The target is the bacillithiol system redox-active protein YtxJ from Chitinophagaceae.

Target sequence: MLNWISLTEIDELIRIKEKSFQKPQVLFKHSTRCGTSSLVLNRLERAKEIPEADFYFVDLIRYRNVSNKIADLFNVYHESPQVLLIKNGKCYYEESHLGIDMHELNDQIALLN

Starting minibinder: QTLIERLVEALRALAEAAGEAAEEELEAEQEAKGKGKTKKAKKRREFLRDREFKRVYGRGLVKLARFFERRGQLREFKRYVASQ

Computed backbone of the complex, before any changes:
Amino acid sequence: MLNWISLTEIDELIRIKEKSFQKPQVLFKHSTRCGTSSLVLNRLERAKEIPEADFYFVDLIRYRNVSNKIADLFNVYHESPQVLLIKNGKCYYEESHLGIDMHELNDQIALLN
Amino acid sequence: QTLIERLVEALRALAEAAGEAAEEELEAEQEAKGKGKTKKAKKRREFLRDREFKRVYGRGLVKLARFFERRGQLREFKRYVASQ
Repeated sequence: MLNWISLTEIDELIRIKEKSFQKPQVLFKHSTRCGTSSLVLNRLERAKEIPEADFYFVDLIRYRNVSNKIADLFNVYHESPQVLLIKNGKCYYEESHLGIDMHELNDQIALLN
Repeated sequence: QTLIERLVEALRALAEAAGEAAEEELEAEQEAKGKGKTKKAKKRREFLRDREFKRVYGRGLVKLARFFERRGQLREFKRYVASQ
């Protein structure tokens, strides 16, 4: 079972960037206004194999400032829903919408270990 | 030059070409609307190029990892990728 860490403050992103030098950090951006986002969330939570990484959940409706900072800090184009894989301070992999897939995410994380 | 080096370099070139193609397509769209010279439009083209590069390159690396795993060369492959 995934243990989501709720990401609600911009300051947490600096700590996440620092932690990414030791352990992969996964950011999942979710919108309650998007049916695709709910479908993707369900698929992620049903995954049988959970990779060795910290998983963060961003509520895009409530915490737009955090979402904007993610795009700026990691130089990525904002999408909803969107997953970002952060390692060594950089975004190595991102995917959005129905392309988000736990198997692909696992493969990308395994590449980094 | 090893097979690992050749295939990763080829994948990188392919990912760069994909990013450039996406950027050119967006630029043409923006210019048709008279918006292509703004700082915002240039920034968006840059983001699209980078996103497309990362997606093609990242997906390709996973496929190459599977290929080299079947050849018994996964550790060598990962070491090379990490050195880049």

All structures and effects described here were computed, and none was measured experimentally.

## Design 1: F77E/K78G

The predicted effect of F77E/K78G on affinity was strongly detrimental. In the binder's third helix, F77 had grazed target L111, while K78 lay against L111 and hydrogen-bonded to the backbone of A110. The variant could not be placed reliably. Lost contacts or a glycine-weakened helix could be responsible, but neither substitution was isolated. The starting design remained the baseline.

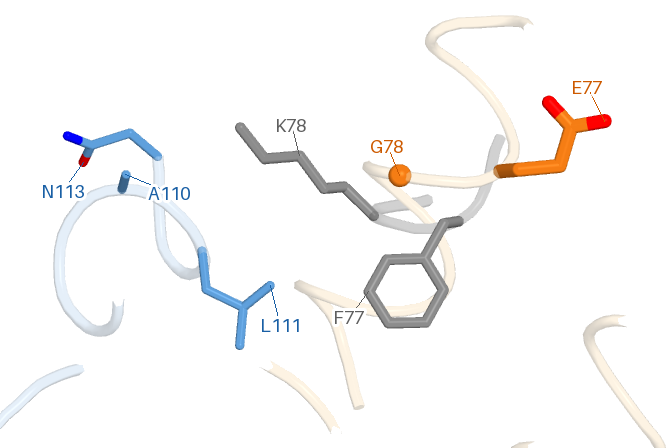
F77E/K78G laid onto the earlier pose near target A110, L111 and N113, with old side chains gray, new ones orange and target residues blue. These views use one predicted model apiece and draw its polar contacts as dashes; some don't hold up in repeat predictions, and the text doesn't count them.

## Design 2: D50S

The D50S mutant looked like a step backward in the prediction and was dropped. D50, in the binder's second helix, had only brushed target N75, yet serine left the binding mode uncertain. So slight a contact does not explain the loss.

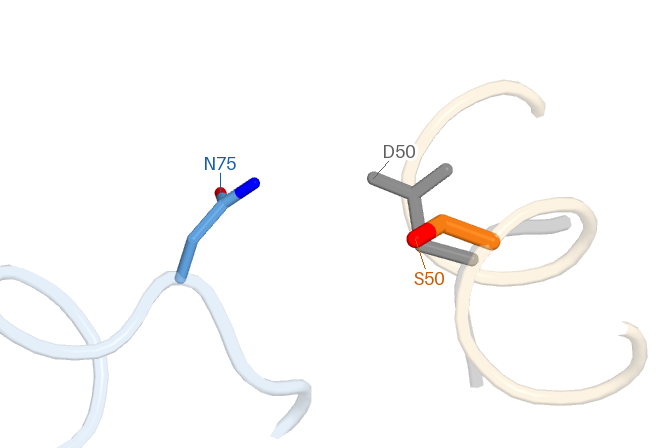
D50S beside target N75.

## Design 3: K78P

Compared with the baseline, the binder carrying K78P showed a large loss of predicted affinity and was discarded. No dependable pose emerged. Proline cannot reproduce lysine's reach to target A110 and L111, and like glycine it is a poor helix former, so both the contacts and the third helix may have suffered.

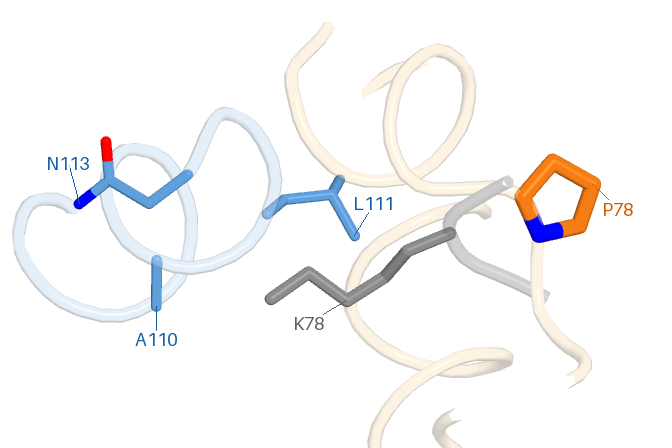
K78P laid onto the earlier pose near target A110, L111 and N113.

## Design 4: V62I

Predicted binding stayed about level with V62I. In the second helix, V62 rested against D107 and Q108 on a target helix. Isoleucine kept those contacts and reached L111, while binder R59 gained a salt bridge to target E104. There was evidently room for another methylene, but no clear reward, and the baseline kept valine.

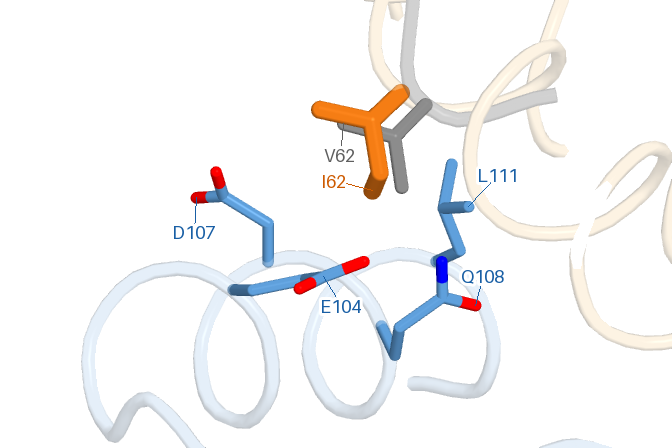
V62I with target E104, D107, Q108 and L111.

## Design 5: G36A/F47L

G36A/F47L was predicted to strengthen the interaction and became the baseline. Binder position 36, in a loop, made no lasting target contact as either residue. In the second helix, F47 had leaned on target loop residues N75 and Y77, and leucine met V76 as well. Binder K43 also gained a hydrogen bond to N75, and binder L48 settled against Y77. The smaller side chain may fit this loop better, though alanine could have helped by stiffening the binder, and the two were not separated.

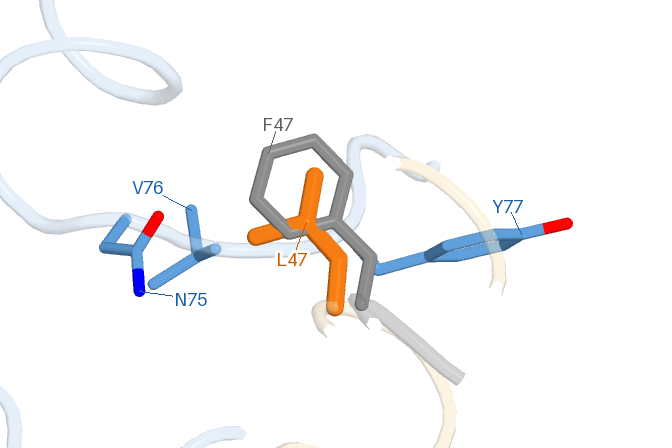
F47L against target N75, V76 and Y77.

## Design 6: R59N

R59N sharply lowered predicted affinity and was not kept. From the second helix, R59 had formed a salt bridge with E95 on a target strand, and with asparagine the model found no convincing arrangement. A short, neutral amide probably lacks both the reach and the charge for this acidic surface.

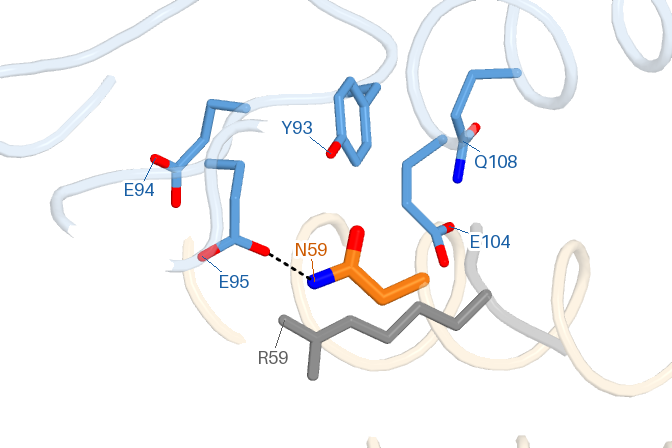
R59N near target Y93, E94, E95, E104 and Q108.

## Design 7: R55H/V62Y

The computed effect of R55H/V62Y was very unfavorable, so the baseline stood. R55, in the second helix, had formed salt bridges with target E94 and E95 and a hydrogen bond with S96, while binder V62 sat against target D107 and Q108. The variant had no well-defined pose. Shorter, mostly neutral histidine would struggle to replace that network, and tyrosine may crowd the target helix. Either could account for the result.

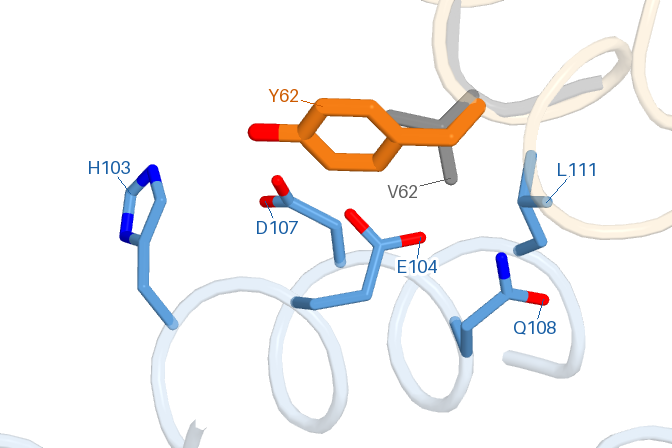
V62Y laid onto the earlier pose near target H103, E104, D107, Q108 and L111.

## Design 8: K54D

The K54D mutant looked like a big step backward in the model and was set aside. K54, in the second helix, had only skimmed target V76, C91 and Y92, but aspartate left the docking unresolved. Those light contacts explain little. More plausibly, reversing the charge was costly near the target's acidic strand.

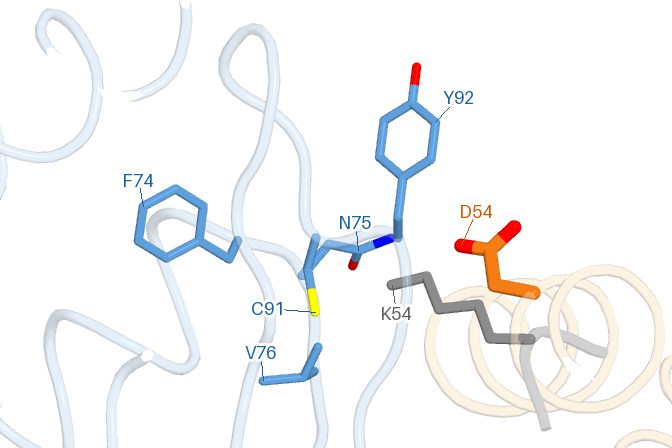
K54D near target F74, N75, V76, C91 and Y92.

## Design 9: L47R

Against the baseline, L47R showed essentially no change in predicted affinity. Arginine preserved leucine's contacts with target N75, V76 and Y77, adding a salt bridge to D72 and hydrogen bonds to N75 and the A71 backbone. Elsewhere, binder K54 took over the salt bridge to target E94 from R55, binder V62 replaced L61 against target L111, and binder K43 lost its bond to N75. The gains and losses may have cancelled, and leucine stayed.

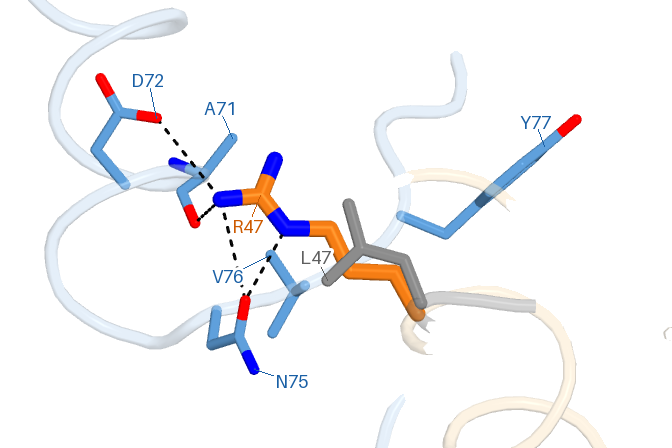
L47R with target A71, D72, N75, V76 and Y77.

## Design 10: R51A

Predicted binding dropped steeply with R51A, which was rejected. R51, in the second helix, had lain against target Y77 and E94 and formed a salt bridge with E79. With alanine, no trustworthy complex was obtained. A methyl group presumably neither fills this space nor offers anything to its polar surroundings.

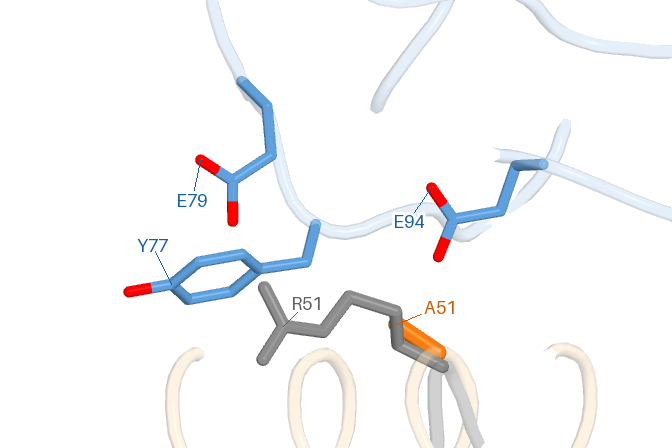
R51A near target Y77, E79 and E94.

## Design 11: R51L

R51L was predicted to weaken the interaction greatly, and the baseline was unchanged. Leucine offered more bulk than alanine to replace arginine against target Y77 and E94, yet its placement was also uncertain. Hydrophobic bulk alone seemed insufficient, suggesting that this site beside target E79 favors a side chain able to hydrogen-bond.

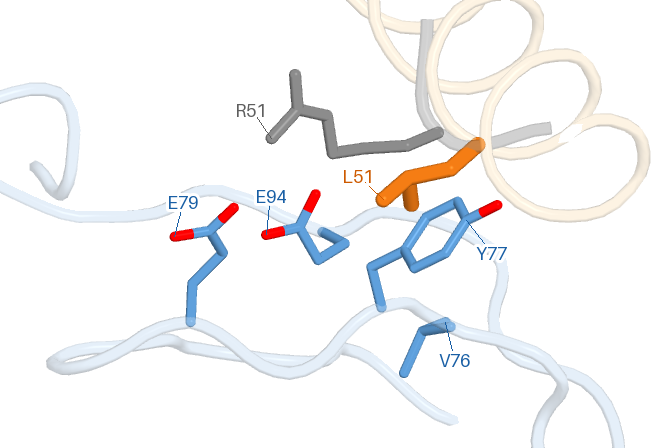
R51L near target V76, Y77, E79 and E94.

## Design 12: G58R

G58R raised predicted affinity substantially and was carried into the baseline. G58, in the second helix, had contributed only a backbone hydrogen bond to target Q108. Arginine kept it, extended along Y92 and Y93 on the target strand, and hydrogen-bonded to the Y92 backbone. It apparently filled unused space with a long side chain suited to aromatic neighbors. Replacing glycine may also have steadied the helix.

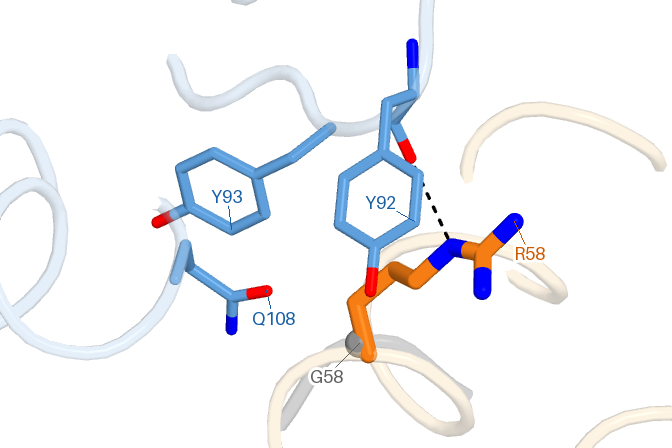
G58R with target Y92, Y93 and Q108.

## Design 13: D50N

No appreciable effect on affinity was expected from D50N, and it was not adopted. In this baseline, binder D50 sat near the like charge of target E94. Asparagine removed that pairing and made only glancing contact with target N75. The repulsion was probably minor, and the earlier serine result is unlikely to reflect a simple need for negative charge.

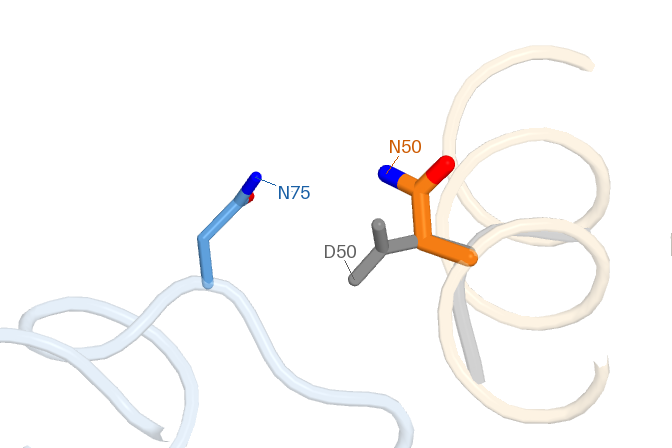
D50N beside target N75.

## Design 14: R59Q/R66M

The R59Q/R66M mutant looked much worse in the prediction and went no further. Both arginines projected from the second helix, R59 pairing with target E95 and R66 with target D107. Their neutral replacements could form neither salt bridge, and the complex was poorly determined. This fitted the R59N result, but left the separate importance of R66 unknown.

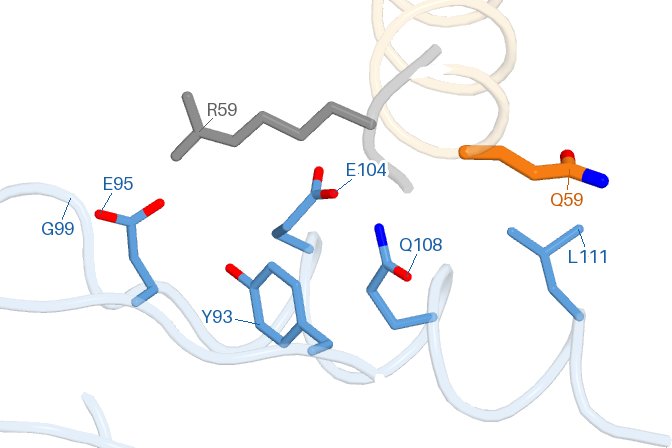
R59Q near target Y93, E95, G99, E104, Q108 and L111.

## Design 15: R44M/R59A

Relative to the baseline, R44M/R59A showed a loss of predicted affinity and was dropped. In the second helix, methionine gave up R44's hydrogen bond to target Y77 and barely reached that residue. Alanine gave up R59's salt bridge to target E95, just grazing E104 and Q108. Binder L48, L61 and V62 also lost contact with target Y77, L111 and Q108, respectively. The interface seemed to loosen at both ends, though the blame cannot be divided between the substitutions.

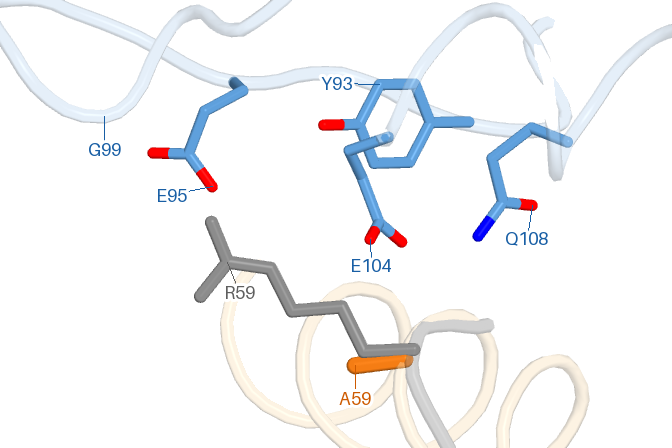
R59A near target Y93, E95, G99, E104 and Q108.

## Design 16: R58H

Modelled binding fell sharply with R58H, so arginine stayed. Histidine retained the hydrogen bonds to target Q108 and the Y92 backbone, still lay against Y92, and even added a hydrogen bond to it. It no longer reached Y93. That small difference hardly explains so large a drop, although arginine's length and positive charge may both matter here.

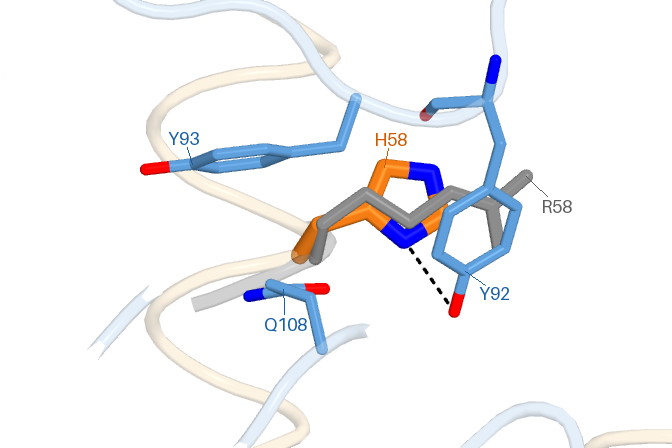
R58H with target Y92, Y93 and Q108.

## Design 17: R51Q/R59E

R51Q/R59E was computed to weaken the interaction severely and was not retained. It removed the salt bridges from binder R51 to target E79 and from binder R59 to target E95, and no credible pose resulted. Glutamate facing E95 would be expected to repel it, but this design alone could not apportion the loss.

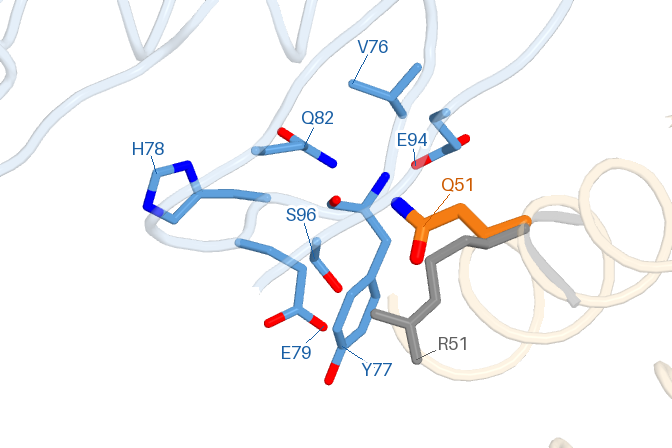
R51Q laid onto the earlier pose near target V76, Y77, H78, E79, Q82, E94 and S96.

## Design 18: R51Q

R51Q alone raised predicted affinity and became the baseline. Glutamine kept arginine's contacts with target Y77 and E94, exchanging the E79 salt bridge for a hydrogen bond to the Y77 backbone. The gain came despite binder K43, L61 and K78 losing interactions with target N75, L111 and A110, respectively. An amide can fill space and hydrogen-bond, which may explain its advantage over alanine and leucine. The result also implicated R59E in the preceding loss.

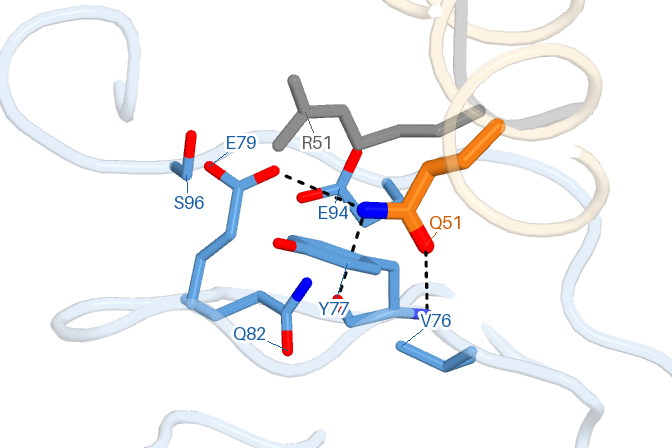
R51Q with target V76, Y77, E79, Q82, E94 and S96.

## What the target wants

The best design carried G36A/F47L/R51Q/G58R. It was predicted to bind far better than the start, with a confidently modelled interface.

Final sequence: QTLIERLVEALRALAEAAGEAAEEELEAEQEAKGKAKTKKAKKRRELLRDQEFKRVYRRGLVKLARFFERRGQLREFKRYVASQ

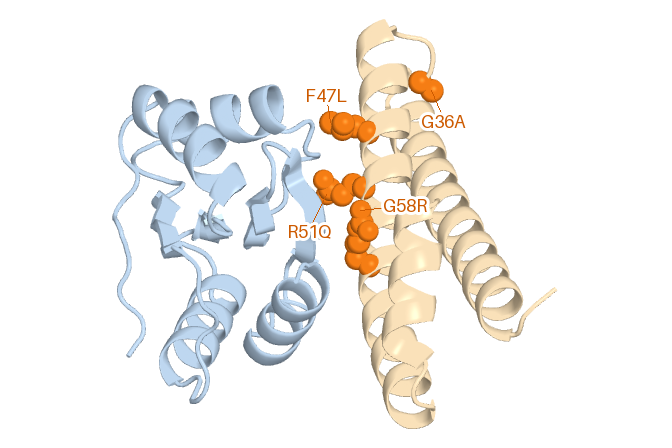
The final complex, with the target pale blue, the binder pale orange and side chains differing from the start as orange spheres.

The predictions favor a binder whose second helix carries the interface. At one end, binder L26 from the first helix joined R44, L47, L48 and Q51 around target Y77. Position 47 accepted leucine or arginine about equally, whereas 51 favored a long polar side chain, with glutamine the best tried.

In the middle, the predictions favor long, positive side chains. Binder R55 paired with target E79, E94 and E95, R59 paired with E95 and E104, and K54 hydrogen-bonded to the C91 backbone. Arginine at 58, lying along target Y92 and Y93, gave the largest predicted gain. At the far end, binder 62 suited valine or isoleucine against target D107 and Q108, while R66 paired with D107. The support for R44, R55 and R66 is less direct, since each was changed only alongside another residue.

The predictions argue against acidic residues at binder 54 or 59, neutral replacements for R59, alanine or leucine at 51, glycine or histidine at 58, serine at 50 and proline at 78. Extra contacts alone did not ensure better predicted binding.